# Reading a predicted interface on an IstB-like ATP-binding protein

The target is the IstB-like ATP-binding domain-containing protein from *Mesoplasma melaleucae*, and the binder is an 88-residue minibinder.

Target: MENIKPLYVLSKEKYISHIDNLVKQLKKDKTNPDFTKIVKNGREYEVAIQNGYKNLKTMPNFYVYGNVGAGKTFNSRKLEELGMFVKWSYFWRQFNEQTFMFEKSKTILTPLLIIDDIGSSALTPIQLEILLEIIDMRMDKKLKTIITTNLSLNDLQNKMKKIDLTQNQRIADRLKTFTHVNFDNESLRV

Starting binder: SNREIVRQMVEEAEKQLERLFKIDELFEKGELEKFEKQKEEYIEELLEELHEAYELKVLASGNPGFKNKIKIYIEILYLLIFVAENIN

Every structure here is a computed model, and every verdict on binding is inferred from such models; nothing was measured.

## Helix 3 and the target's F102–T110 surface

The first round makes three mutations to the starting binder, all in helix 3: K69A, Y78D and N86V. The triple mutant is far less likely to bind, by the model, so the starting design remains the parent. In the parent, the binder's K69 side chain hydrogen-bonds to the backbone of the target's Q25, L26 and K28, and A69 cannot replace that. The binder's Y78 lies against the target's F102, K106 and L109 and hydrogen-bonds to T110; D78 keeps only F102 and K106. V86 just grazes the target's M101, where N86 had no steady contact. The likeliest reason is that a small, charged aspartate is a poor substitute for an aromatic ring on this largely apolar patch, though the round cannot separate Y78D from K69A.

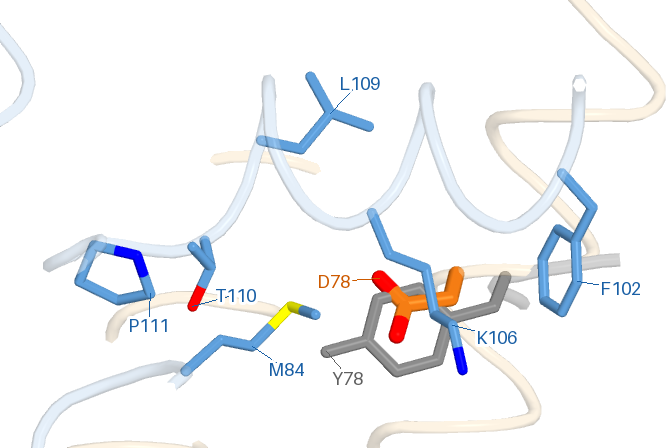
Y78D, with the old binder side chain in gray, the new one in orange, and the target's F102, K106, L109 and T110 among the residues in blue. Throughout, dashed lines are the polar contacts of just the one model drawn; the discussion ignores those that don't recur across predictions.

## Helix 2 beside the target's E81

Round two tests K57R alone, in the middle of helix 2. It scores level with the parent, which is kept. The binder's K57 forms a salt bridge with the target's E81 and also hydrogen-bonds to that residue's backbone. R57 keeps the salt bridge and moves its backbone hydrogen bond to the target's G83. Both side chains are long and positively charged, which probably explains why the model treats them as interchangeable.

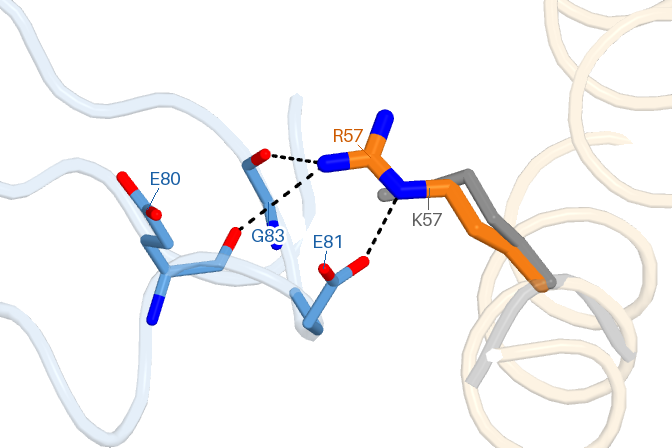
K57R beside the target's E80, E81 and G83, with the old binder laid onto the new pose.

## Helix 1 along the target's K12–D20 stretch

The next round changes three helix 1 residues together: L17K, F21L and D24Y. The combination is predicted to bind better than the parent and becomes the new parent. The binder's L17 rested on the target's I19; K17 lies against I16 and forms a salt bridge with D20. L21 keeps the contact that F21 had with the target's I16. At position 24, a salt bridge with the target's K12 gives way to packing of Y24 against the same lysine. The new pairing of opposite charges between K17 and D20 may contribute, but the three mutations were never separated, so none can claim the gain.

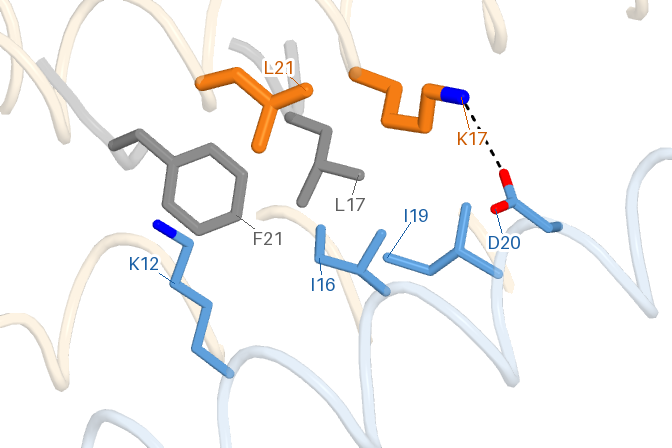
L17K and F21L near the target's K12, I16, I19 and D20.

## Helices 2 and 3 across the middle of the site

The fourth round combines R7K in helix 1 with E52K and V58A in helix 2. It is predicted to diminish binding greatly, and the parent stands. Neither R7 nor E52 has a steady contact with the target, and their lysine replacements find none. The binder's V58 touches the target's I49 and E81, whereas A58 reaches only Y53. Elsewhere, the binder's H51 loses its hydrogen bond to the backbone of the target's L109. Alanine's smaller apolar surface may be part of the problem, although V58A is not tested by itself.

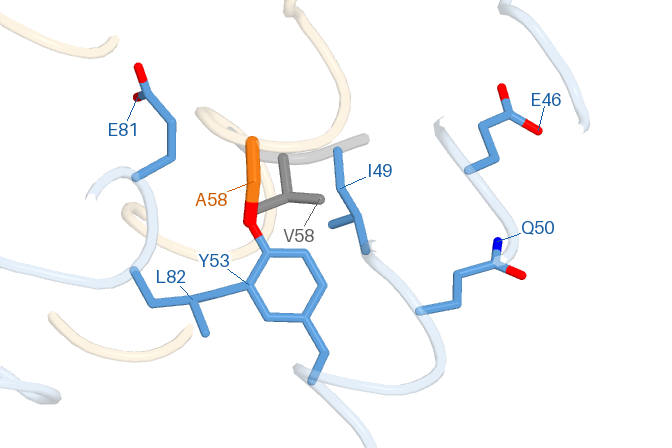
V58A among the target's I49, Y53, E81 and L82, with E46 and Q50 also drawn.

Round five brings together Y24D, which restores the starting residue in helix 1, with E52K and Y54H in helix 2. By the model this binder is far less likely to bind than the parent, which is retained. D24 regains its salt bridge with the target's K12, and K52 again has no steady contact. H54 still touches the same target residues as Y54 did: L82, G83 and P111. Around it, though, the binder's H51 and K57 lose their hydrogen bonds to the backbones of the target's L109 and E81. With three mutations at once, these contacts alone cannot say which one does the damage.

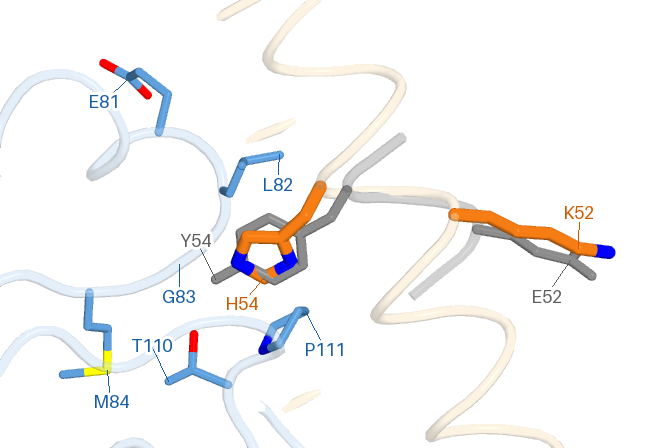
Y54H and E52K, with the target's E81, L82, G83 and P111 among the residues drawn.

Round six mutates E75A in helix 3 along with S61D and N88F in the loops. The result scores far below the parent, so nothing carries forward. The binder's E75 packs on the target's L22 and F102 and forms a salt bridge with K106, despite having the like-charged E103 nearby. A75 only skims L22. D61 contacts the target's Y45 where S61 met E46, and F88 gains a contact with K12. Losing the charge pair with K106 is a reasonable suspect, but the two loop mutations leave the blame shared.

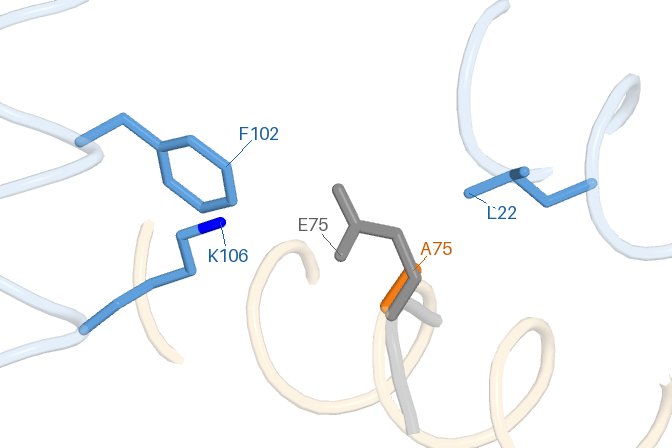
E75A beside the target's L22, F102 and K106.

Round seven returns to Y54H, this time alone. It is predicted to bind much more weakly, and the parent is unchanged. This isolates the substitution: histidine at position 54 is enough to cause a large predicted loss. H54 keeps its contacts with the target's L82 and P111 but not with G83, and the backbone hydrogen bonds from the binder's H51 and K57 disappear again. Histidine is aromatic, but it is smaller and more polar than tyrosine, which probably suits this patch less well.

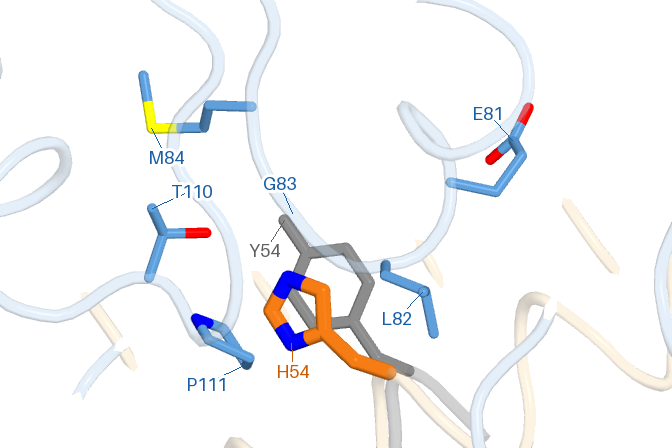
Y54H, shown with the target's L82, G83, P111 and their neighbors.

At the same position, round eight tries Y54Q. Binding is again predicted to be far worse, and Y54 stays in the parent. Of the three target contacts made by Y54, Q54 keeps only P111. The binder's H51 and K57 once more lose their hydrogen bonds to the target's backbone. Glutamine is polar and has no ring, so it likely covers the apolar surface of L82 and P111 poorly.

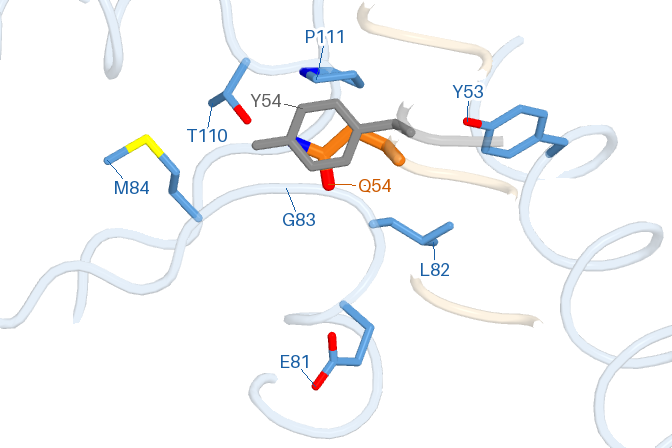
Y54Q near the target's L82, G83 and P111, with Y53, E81, M84 and T110 also drawn.

Round nine is H51A, one turn earlier in helix 2. The mutant scores below the parent, a plain loss rather than a large one, and is not adopted. In the parent, the H51 side chain hydrogen-bonds to the backbone of the target's L109 and packs on P111, while the backbone of H51 hydrogen-bonds to Y53. A51 retains only the P111 contact. Alanine has no polar side-chain group to replace the bond to L109, which plausibly accounts for some of the drop.

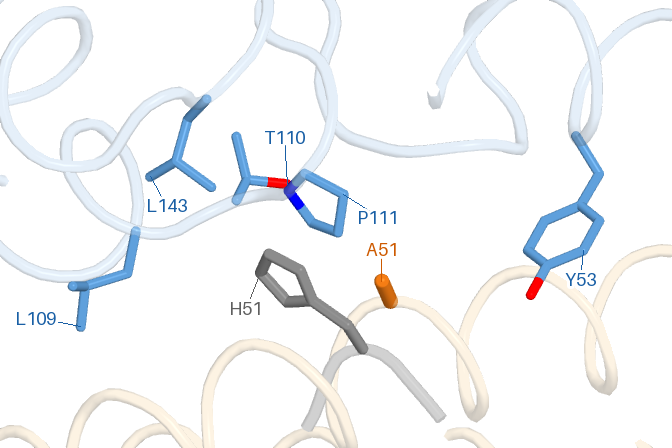
H51A facing the target's Y53, L109, P111 and L143.

Round ten makes the small change I72V in helix 3. The model expects binding to be far worse, and the parent remains. Both I72 and V72 pack on the target's L22 and L26. Valine is slightly smaller, but the contacts do not explain why so modest a trim should cost so much.

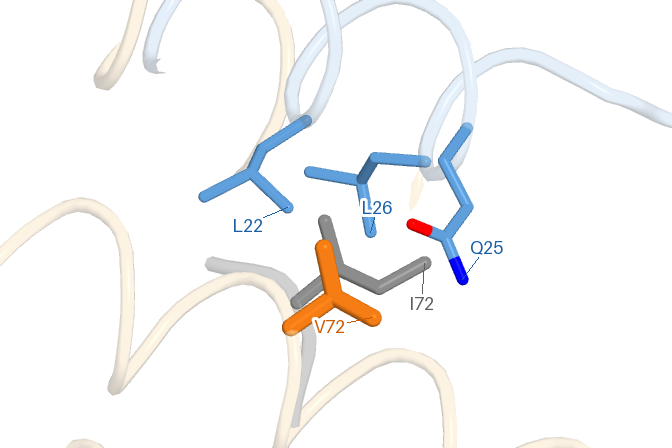
I72V against the target's L22, Q25 and L26.

## Helix 2 against the target's I49 and Y53

Round eleven is the single mutation E55I. It is predicted to boost binding, and the binder carrying it becomes the new parent. E55 touched only the target's Y53; I55 packs on I49, G52 and Y53. The modelled binder also settles differently on the target, and helix 1 gives up contacts from M9 to the target's L26 and from K17 and L21 to I16. An apolar side chain probably suits I49 and Y53 better than a charged one, though the shift means the gain may not be purely local.

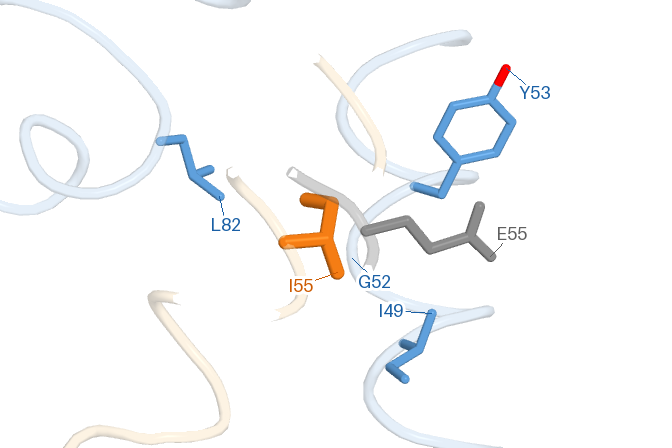
E55I over the target's I49, G52 and Y53, with L82 nearby.

## Both long helices and the outer loops

Round twelve puts Y78W into helix 3. This binder is far less likely to bind, by the model, and the parent keeps its tyrosine. W78 still packs on the target's F102, K106, L109 and T110, but the hydrogen bond to T110 is gone. The binder moves as well: L50 and I81 leave the target's L109, while E28 gains a salt bridge with K12. Since the ring contacts survive, the missing hydrogen bond is a likely part of the loss.

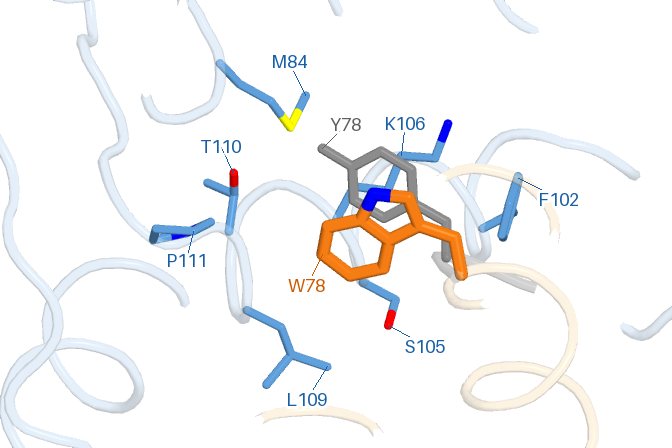
Y78W surrounded by the target's F102, K106, L109, T110 and neighboring residues.

Round thirteen combines K22E in helix 1, E52K in helix 2 and I87L in the loop at the end of the chain. It comes out even with the parent, which is kept. Residues 22 and 87 have no steady target contact before or after. K52 gains packing on the target's I49, while the binder's I55 loses Y53 as the model shifts. Changes at positions that mostly face away from the target would be expected to matter little, and together these do.

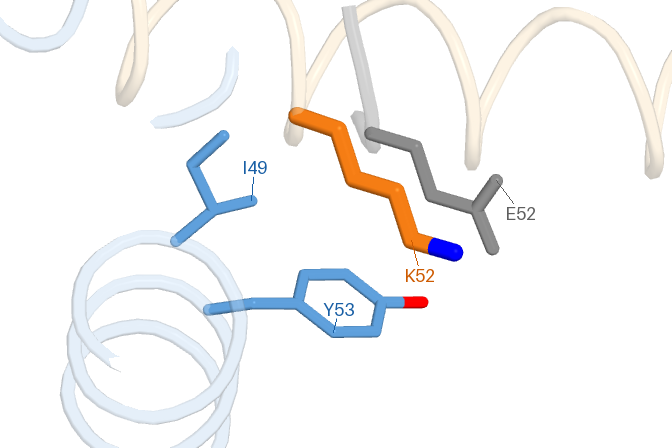
E52K near the target's I49 and Y53.

Round fourteen places three mutations in helix 3: Y78F, L79F and N86T. The trio is predicted to bind far more weakly than the parent, which is unchanged. F78 touches the same four target residues as Y78 but lacks the hydrogen bond to T110. F79 spreads from the target's F102 to Y15, H18 and I19 as well, and T86 brushes Y15. The extra contacts do not rescue the prediction. Phenylalanine cannot make tyrosine's hydrogen bond, a plausible cause here, though L79F and N86T may also contribute.

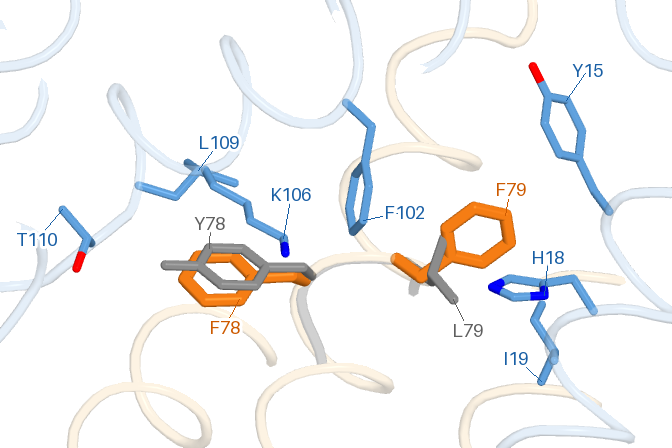
Y78F and L79F, with the target's Y15, I19, F102, K106 and T110 among the residues drawn.

Round fifteen joins Y24D in helix 1, Y54M in helix 2 and L79V in helix 3. It scores far below the parent and is set aside. D24 forms a salt bridge with the target's K12, where Y24 now has no steady contact. M54 touches L82, G83 and P111 just as Y54 does, and V79 adds Y15 and I19 to its contact with F102. The binder's L50 does lose the target's L109, but these contacts do not account for so large a drop.

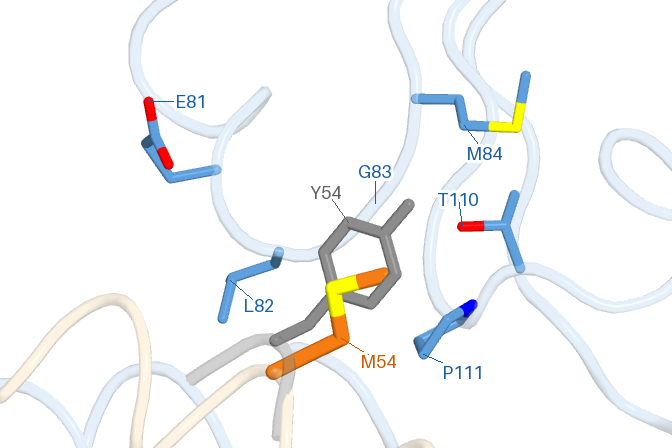
Y54M beside the target's L82, G83, P111 and nearby residues.

Round sixteen changes L56W and L59M in helix 2 and N63W in the following loop. Together they are predicted to diminish binding, by a plain margin, and the parent stays. W63 gains a good deal: packing on the target's F35, T36 and K37 and a hydrogen bond to the backbone of F35. Meanwhile W56 loses L56's contact with the target's Y45, and M59 trades Y45 and I49 for a glancing touch on E46. The lost apolar packing at Y45 and I49 may outweigh the gains in the loop.

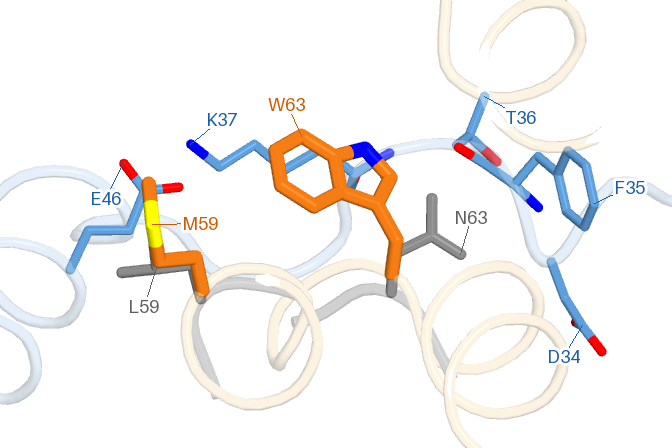
N63W and L59M near the target's F35, T36, K37 and E46, with the old binder laid onto the new pose.

Round seventeen pairs H51Y and L59H in helix 2 with F82Y in helix 3. The model rates this binder far less likely to bind, and the parent is retained. Y51 keeps the target's P111 but swaps Y53 and L143 for the target's own L56 and K57. H59 has no steady contact, where L59 packed on Y45 and I49. Y82 still meets M101, F102 and S105. Replacing an apolar leucine with polar histidine probably hurts, but the round does not isolate it.

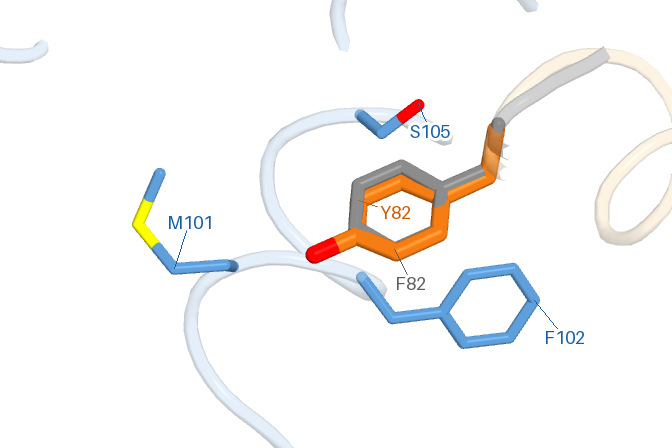
F82Y against the target's M101, F102 and S105, with the old binder laid onto the new pose.

## The best design

The overall best is the parent from round eleven, carrying L17K, F21L, D24Y and E55I. It is predicted to bind far better than the starting design.

Final binder: SNREIVRQMVEEAEKQKERLLKIYELFEKGELEKFEKQKEEYIEELLEELHEAYILKVLASGNPGFKNKIKIYIEILYLLIFVAENIN

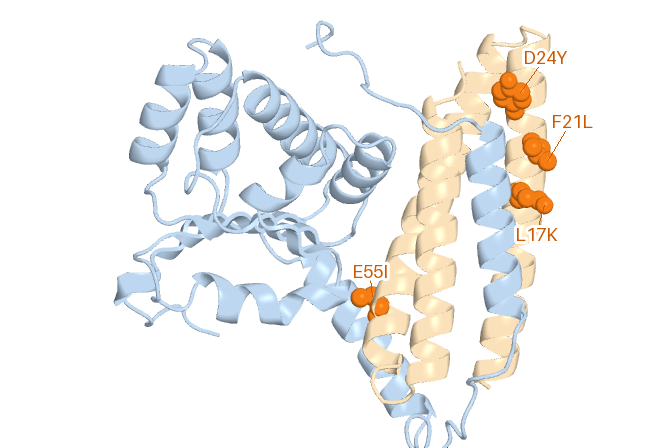
The whole final complex, with the target in pale blue, the binder in pale orange, and the side chains that differ from the start as orange spheres.

## What this target wants from a binder

The predictions favor a binder that meets the target mainly through helices 2 and 3. At position 54, they favor tyrosine against the target's L82, G83 and P111. Histidine and glutamine each fail alone, and methionine fares no better in a combination. At position 78, they favor tyrosine again, for both its ring against F102, K106 and L109 and its hydrogen bond to T110. Tryptophan fails alone, while phenylalanine and aspartate fail in company.

Facing the target's I49 and Y53, position 55 is predicted to do better with apolar isoleucine than with glutamate. Nearby, leucines at 56 and 59 cover Y45 and I49, and the combined rounds give no reason to replace them. H51 is worth keeping: alanine is predicted to be worse, and tyrosine does not help in its combination.

Charge matters at the edges. Position 57 needs a long, positive side chain for the target's E81, and lysine and arginine serve equally well by the model. E75 pairs with K106 and is best left alone, although its removal was tested only alongside other changes.

Helix 1 is less settled. Its three mutations help as a set, yet most of its contacts fade once the binder shifts with E55I. The large predicted cost of I72V also predates that shift, and I72 is not among the main contacts of the final model, so that warning is less certain now.

The predictions advise against shrinking or adding polarity to the side chains that cover the target's apolar center. They also caution against judging a mutation by contact alone: several substitutions keep their neighbors, or gain new ones, and still score far worse.